Designing a minibinder against coactosin-like protein

The surface of coactosin-like protein covered here consists of the start of its chain, a short acidic loop, and the helix that follows that loop. The binder was a helical miniprotein of 67 residues.

Target sequence: MATKIDKEACRAAYNLVRDDGSAVIWVTFRYDGATIVPGDQGADYQHFIQQCTDDVRLFAFVRFTTGDAMSKRSKFALITWIGEDVSGLQRAKTGTDKTLVKEVVQNFAKEFVISDRKELEEDFIRSELKKAGGANYDAQSE

Starting binder: SLEELRAEVEQTPGYLTVLARDLARGRRGPERHARDLREYPKYVEYYPDLVARYRRALREYRREHGQ

This is the structural model for those sequences.
């Protein structure tokens, strides 16, 4: 069964996270049969991590706000979570199918492919995003 | 449908390439590695059958539409 993506629904979820006025800081994209569709969303990063279990594969678009009270900025990550108990075939499909997700999720500071929950820890992701921002640009900020 | 078969024929080589690469890297534990190694030949053997199904569907479509 060829993988497809519901571009309209997934784009809407992507735009929600990019909206500065939205309390939603993360959305997931999940498989519904052969179609990638929006999954869950939330305002609490720890609730996103709770979605990432060993038997799950998903994609996520996440907003991280950095800086102090005088200089706040947002950086965005595309995260591909592939649980350790996901089969080798499903793992290969998920790693390849992220190309379809990128047709919808076009602007982000860095992408991650993660199977170890330690690499989902907020401090780790923030540190990696800081390294990626060395060129002082986030094309999606305006 | 013919378009679904064509899309699957086009997508499957990429999946096989990534799966083969992951097996070669051996980053998963021995139990998961052995499981993946058992699955890989099954998926490789599936691909010629998939292509044959697509070719038959294409011939039938052309016969029905004068192409």
């Amino acid at each position: 069964m060829a993988t497809k993506i519901d571009k309209e629904a997934c784009r809407a979820a992507y735009n929600l996270v990019r909206d500065d006025g939205s309390a939603v800081i993360w959305v997931t994209f999940r498989y519904d049969g052969a179609t990638i569709v929006p999954g869950d969303q939330g305002a609490d990063y720890q609730h996103f991590i709770q979605q990432c279990t060993d038997d799950v594969r998903l994609f996520a678009f996440v907003r991280f706000t950095t800086g102090d009270a005088m200089s706040k900025r947002s950086k965005f990550a595309l995260i591909t979570w592939i649980g350790e108990d996901v089969s080798g075939l499903q793992r290969a499909k998920t790693g390849t199918d992220k190309t379809l997700v990128k047709e919808v999720v076009q602007n982000f500071a860095k992408e991650f492919v993660i199977s170890d929950r330690k690499e989902l820890e907020e401090d780790f992701i923030r540190s990696e995003l800081k390294k990626a921002g060395g060129a002082n640009y986030d094309a999606q900020s305006e | 449908s013919l378009e679904e078969l064509r899309a699957e024929v086009e997508q499957t080589p990429g999946y096989l390439t990534v799966l083969a690469r992951d097996l070669a890297r051996g980053r998963r534990g021995p139990e998961r590695h052995a499981r993946d190694l058992r699955e890989y030949p099954k998926y490789v053997e599936y691909y010629p059958d998939l292509v044959a199904r697509y070719r038959r569907a294409l011939r039938e479509y052309r016969r029905e539409h004068g192409q």

A script chose the substitutions, and each candidate was built on the current lead and compared with it. All structures and binding effects were computed, not measured.

The first candidate carried E39L, in the binder's second helix. The starting design had no reliable placement on the target, so Glu39 had no known partners. Compared with the start, the variant showed a predicted loss of affinity. It could not be placed reliably either, leaving no contacts to explain the drop.

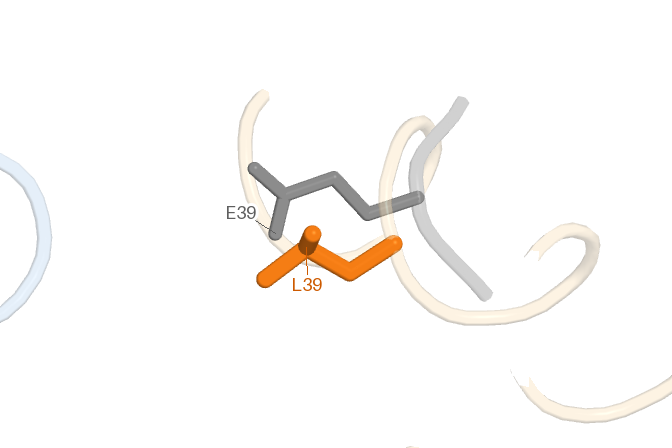
E39L with the old binder overlaid on the new pose, old side chain gray and new orange; target residues, blue in close-ups, are too distant to appear. Dashes in these pictures mark polar contacts in a single prediction; the text goes by what most predictions agree on, which may be fewer bonds.

L19F changed the first helix, where Leu19 likewise had no known partners. Given this substitution, the variant was expected to far surpass the start in binding, and it became the current lead. The binder now had a well-defined position, with Phe19 against the target's Gly88, Leu89 and Ala92. Glycine and alanine leave room on a helix surface, which a broad aromatic ring probably covered better than leucine could.

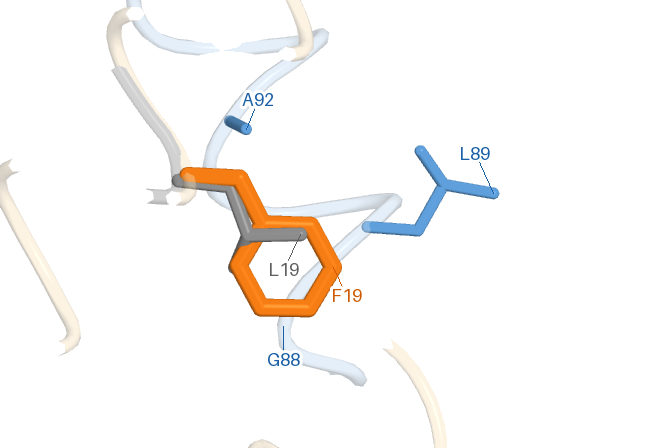
L19F beside target Gly88, Leu89 and Ala92.

Next came A7Y+E39N. Ala7 grazed the target's Ala2, while Glu39 hydrogen-bonded to the backbone of Gly88 and Leu89 and leaned on Leu89. The prediction flagged a large affinity loss. The binder no longer settled on the target, and either the bulkier tyrosine or the shorter asparagine could have been responsible.

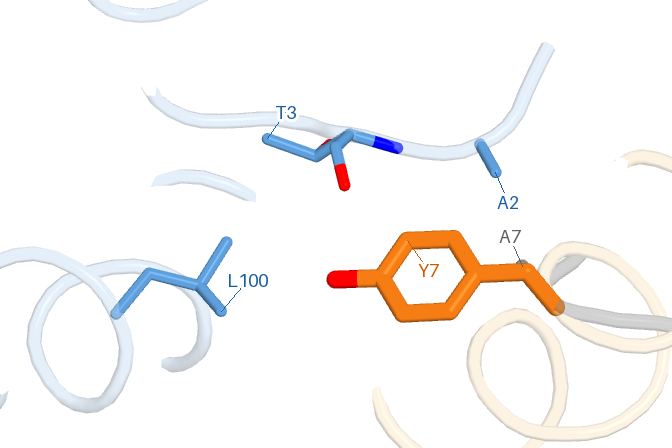
A7Y overlaid on the earlier pose, with target Ala2, Thr3 and Leu100.

Q11S+V18A shortened two side chains in the first helix. Gln11 lay against the target's Ala2 and Thr3, bonding to the Thr3 backbone, and Val18 rested on Ala92. The pair was predicted to be highly detrimental to binding. No dependable binding position remained, perhaps because the smaller residues left too little surface in contact.

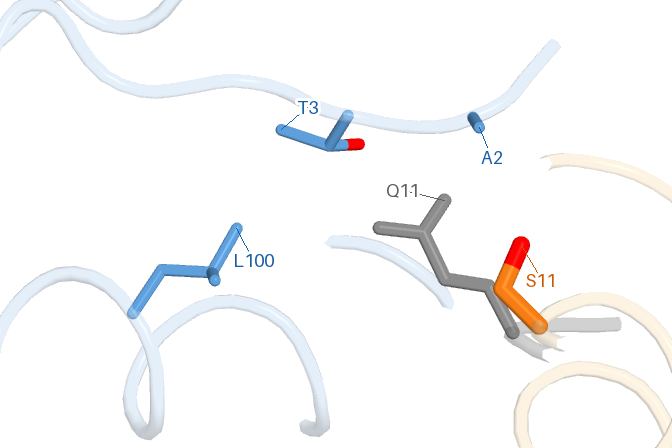
Q11S near target Ala2, Thr3 and Leu100.

F19M+D22R replaced the ring over Gly88, Leu89 and Ala92, along with an aspartate that skimmed the target's Arg91 and Ala92. With both built in, the binder was modelled as a much looser partner. Its placement became uncertain. Methionine lacks the flat ring, and arginine may have been repelled by Arg91, but the effects could not be separated.

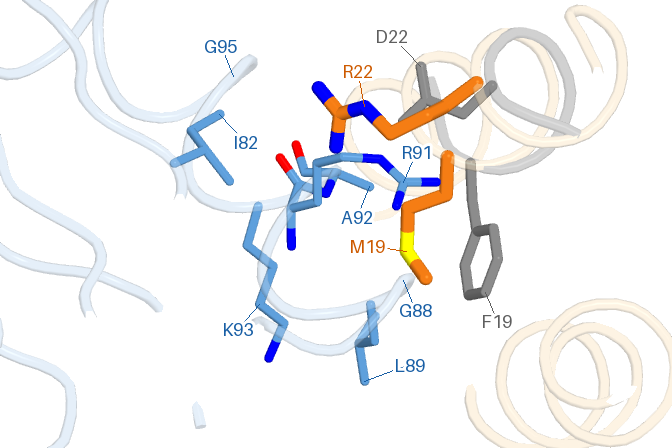
F19M+D22R overlaid on the earlier pose, with target residues including Gly88, Leu89, Arg91 and Ala92.

D22E lengthened that same aspartate at the edge of Arg91 and Ala92. Relative to the current lead, predicted affinity fell. Glu22 kept the negative charge but held no lasting contact with the target, so the extra reach apparently offered nothing.

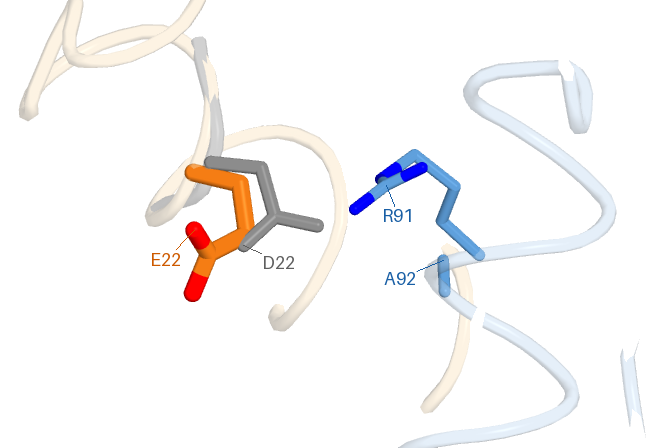
D22E near target Arg91 and Ala92.

Y15R+R35A altered both helices. Tyr15 hydrogen-bonded to the target's Thr3 and Asp97 and lay along Lys93, Thr96 and Asp97, whereas Arg35 had no stable partner. The variant was expected to outdo the current lead in binding, and it took over. Arg15 bonded to Thr3 and the Met1 backbone and lay along Lys93 and Thr96, despite sharing Lys93's positive charge. Ala35 stayed clear of the target.

Elsewhere, binder Val18 gained contact with Thr96, and Arg32 traded its Glu84 contacts and Asp85 salt bridge for a bond to the Asp85 backbone. Arg15's reach to the start of the target chain was a plausible benefit, though neither substitution was tested alone.

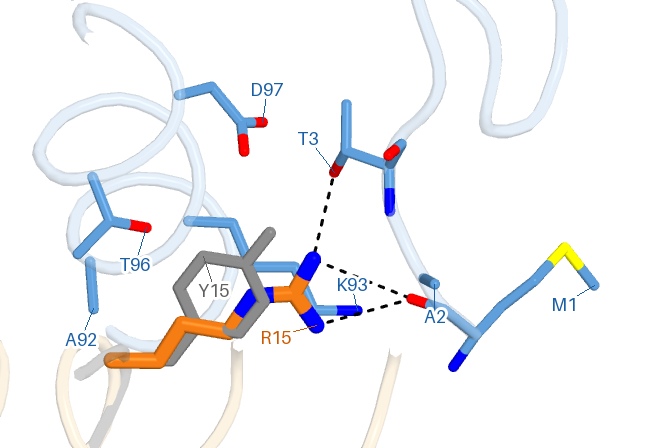
Y15R among target residues including Met1, Thr3, Lys93, Thr96 and Asp97.

In R32K+P41R, the outgoing Arg32 held that bond to the Asp85 backbone, and Pro41 had no regular target contact. The pair was flagged for a predicted affinity gain and was carried forward. Lys32 formed salt bridges with Glu84 and Asp85 and bonded to the Glu84 backbone, while Arg41 found no steady partner. Binder Asp22 lost a salt bridge to Arg91, and Arg28 lost a bond to the Val86 backbone. Better charge pairing with the acidic loop may have outweighed these losses, although Arg41 could have contributed indirectly.

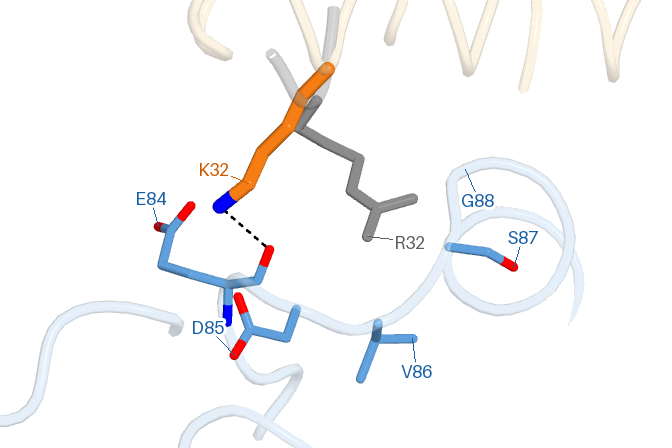
R32K beside the target stretch from Glu84 to Gly88.

R15L replaced the arginine that bonded to Met1 and Thr3 and lay along Lys93 and Thr96. It was predicted to harm binding severely. Leu15 sat against Leu89, Ala92 and Lys93 instead. Binder Arg28 gained a bond to the Val86 backbone and Asp36 pressed on Gly88, while Glu39 lost its Gly88 bond. A leucine side chain cannot hydrogen-bond, and its nonpolar contacts apparently did not replace the link to the start of the target chain.

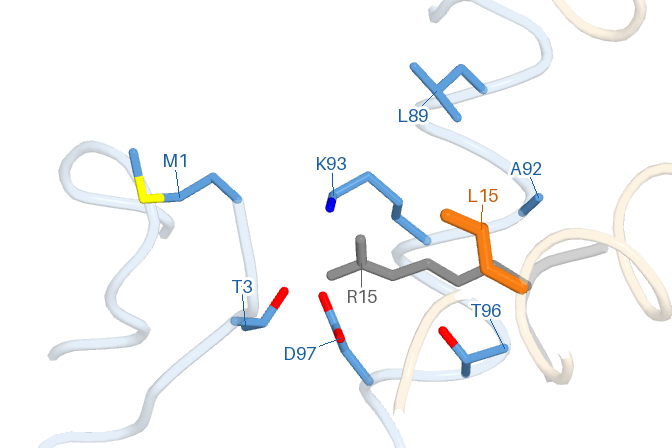
R15L with target residues including Met1, Thr3, Leu89, Ala92 and Lys93.

D22L returned to the aspartate that only brushed Arg91 and Ala92. With leucine there, the binder was modelled as an essentially unchanged partner, and the current lead stayed. Leu22 rested against Arg91, but this peripheral contact seemed to add little.

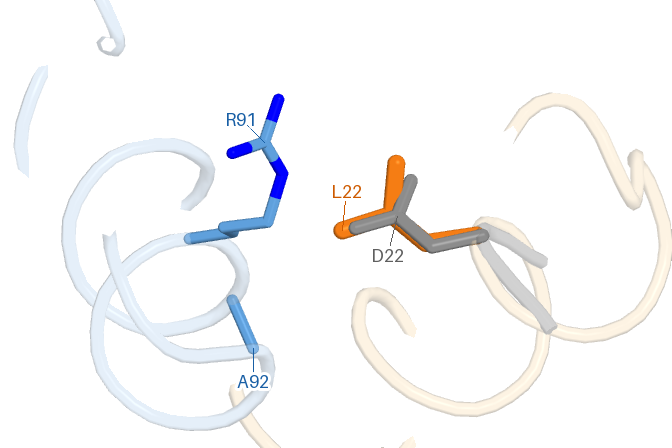
D22L near target Arg91 and Ala92.

D36Y changed a second-helix aspartate that hydrogen-bonded to the backbone of the target's Gly88. Against the current lead, the variant showed lower predicted affinity. Tyr36 covered Ser87 and Gly88 and bonded to Arg91 and the Val86 backbone, but Arg28, in the binder's loop, lost its hold on Glu84 and Arg91. The ring may have crowded out that neighbor, and it also removed an acid well suited to the backbone amides exposed at the start of a helix.

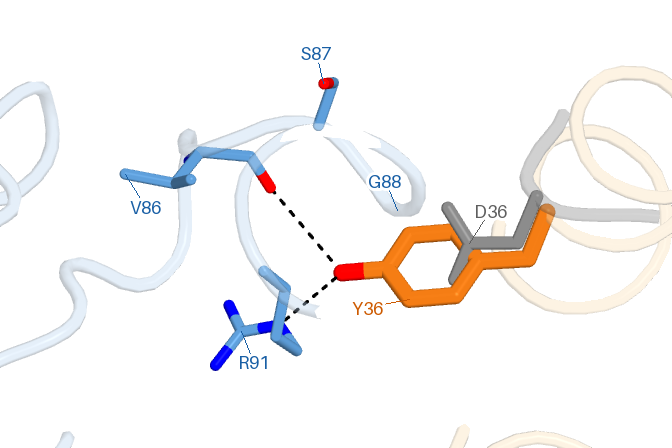
D36Y with target Val86, Ser87, Gly88 and Arg91.

R15S put a small polar residue in place of the arginine spanning Met1, Thr3, Lys93 and Thr96. The variant was expected to fall short of the current lead in binding. Ser15 hydrogen-bonded only to Thr96, and was presumably too short to reach Met1 and Thr3.

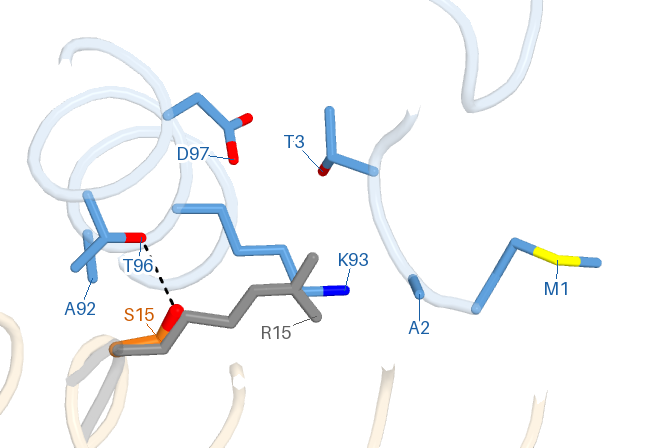
R15S with target residues including Met1, Thr3, Lys93 and Thr96.

E39A trimmed the glutamate that bonded to the backbone of Gly88 and Leu89. The prediction indicated little or no effect on affinity, and the substitution was not kept. Ala39 made no persistent contact, suggesting that those bonds were dispensable in this design, perhaps because Asp36 also served the start of the target helix.

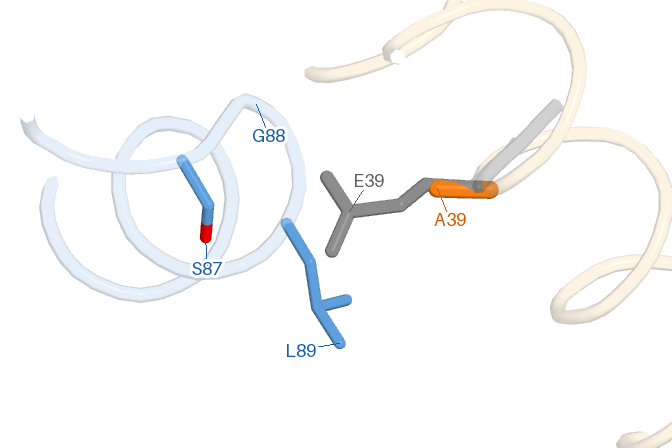
E39A near target Ser87, Gly88 and Leu89.

R15M+R28E replaced two arginines. Arg15 tied Met1 and Thr3 to the Lys93 and Thr96 patch, while Arg28 bonded to the Glu84 backbone and lay against the similarly charged Arg91. Together the substitutions were predicted to be strongly detrimental to binding. Met15 touched Leu89, Ala92 and Lys93, as leucine had, Glu28 held no contact, and binder Glu8 came away from Ala2. The likeness to R15L suggested the same problem at position 15, though the charge reversal near the acidic loop may also have hurt.

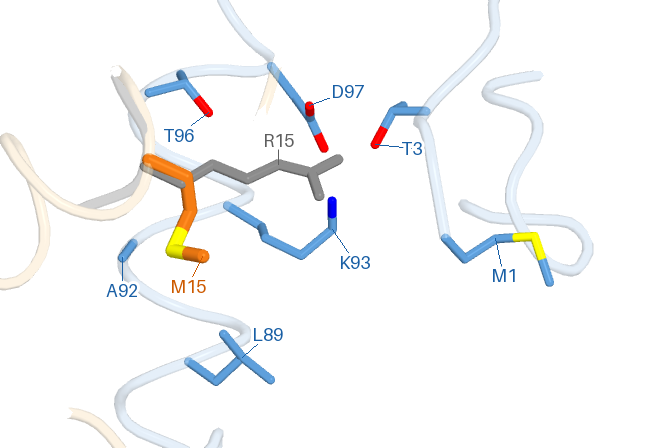
R15M with target residues including Met1, Thr3, Leu89, Ala92 and Lys93.

V18A+F19K changed the valine on Ala92 and Thr96 and the phenylalanine on Gly88, Leu89 and Ala92. So altered, the binder was expected to be a far looser partner. It could no longer be placed with confidence. Shrinking one nonpolar residue and charging the other probably dismantled the hydrophobic center of the interface, with the share of each unknown.

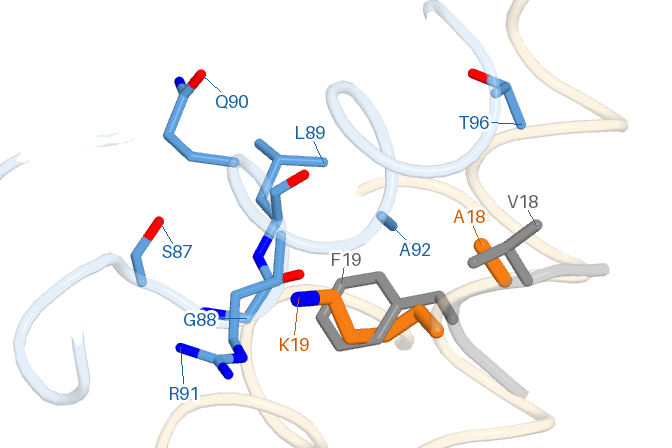
V18A+F19K overlaid on the earlier pose, with target residues including Gly88, Leu89, Ala92 and Thr96.

D36F replaced the aspartate bonded to the Gly88 backbone with a nonpolar ring. Compared with the current lead, it showed a predicted loss of affinity. Phe36 lay over Ser87 and Gly88, and binder Arg28 again lost Glu84 and Arg91. Since tyrosine had done the same, ring bulk or the missing acid seemed the likely cause.

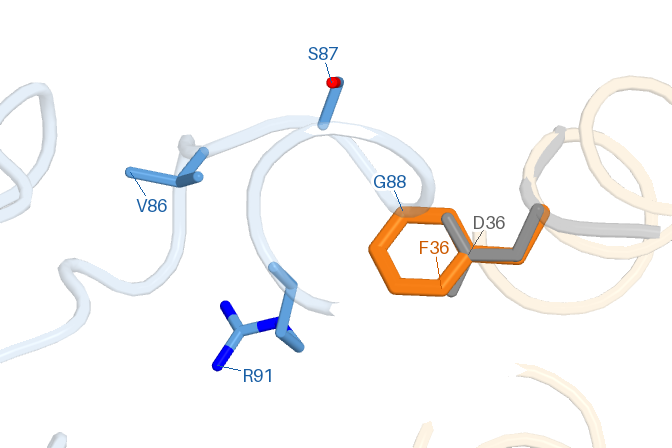
D36F with target Val86, Ser87, Gly88 and Arg91.

The best design overall carried Y15R+L19F+R32K+R35A+P41R. It had a confidently modelled interface and was predicted to bind far better than the start.

Final binder: SLEELRAEVEQTPGRLTVFARDLARGRRGPEKHAADLREYRKYVEYYPDLVARYRRALREYRREHGQ

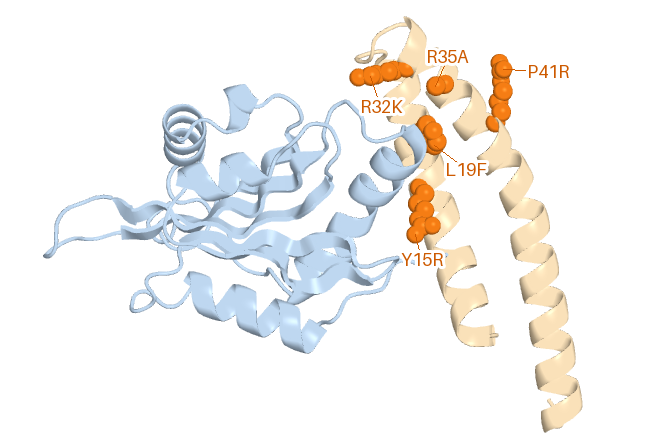
The final complex, with the target pale blue, the binder pale orange and side chains that differ from the start as orange spheres.

For this target, the predictions favored a nonpolar center with polar contacts on either side. The clearest preference was for an aromatic ring at binder position 19, over the target's Gly88, Leu89 and Ala92, with Val18 alongside on Ala92 and Thr96. Position 15 favored a long hydrogen-bonding side chain such as arginine, which joined binder Glu8 and Gln11 in holding the start of the target chain. At the acidic loop, the favored design placed Lys32 against Glu84 and Asp85 and Arg28 on the Glu84 backbone, while the small, acidic Asp36 met the Gly88 backbone.

The predictions argued against short or nonpolar residues at position 15, aromatic rings at 36 and glutamate at 22. Changes to Val18 or Phe19 in the established interface also fared badly, though these always came in pairs. Leucine at 22 and alanine at 39 were tolerated without any predicted gain.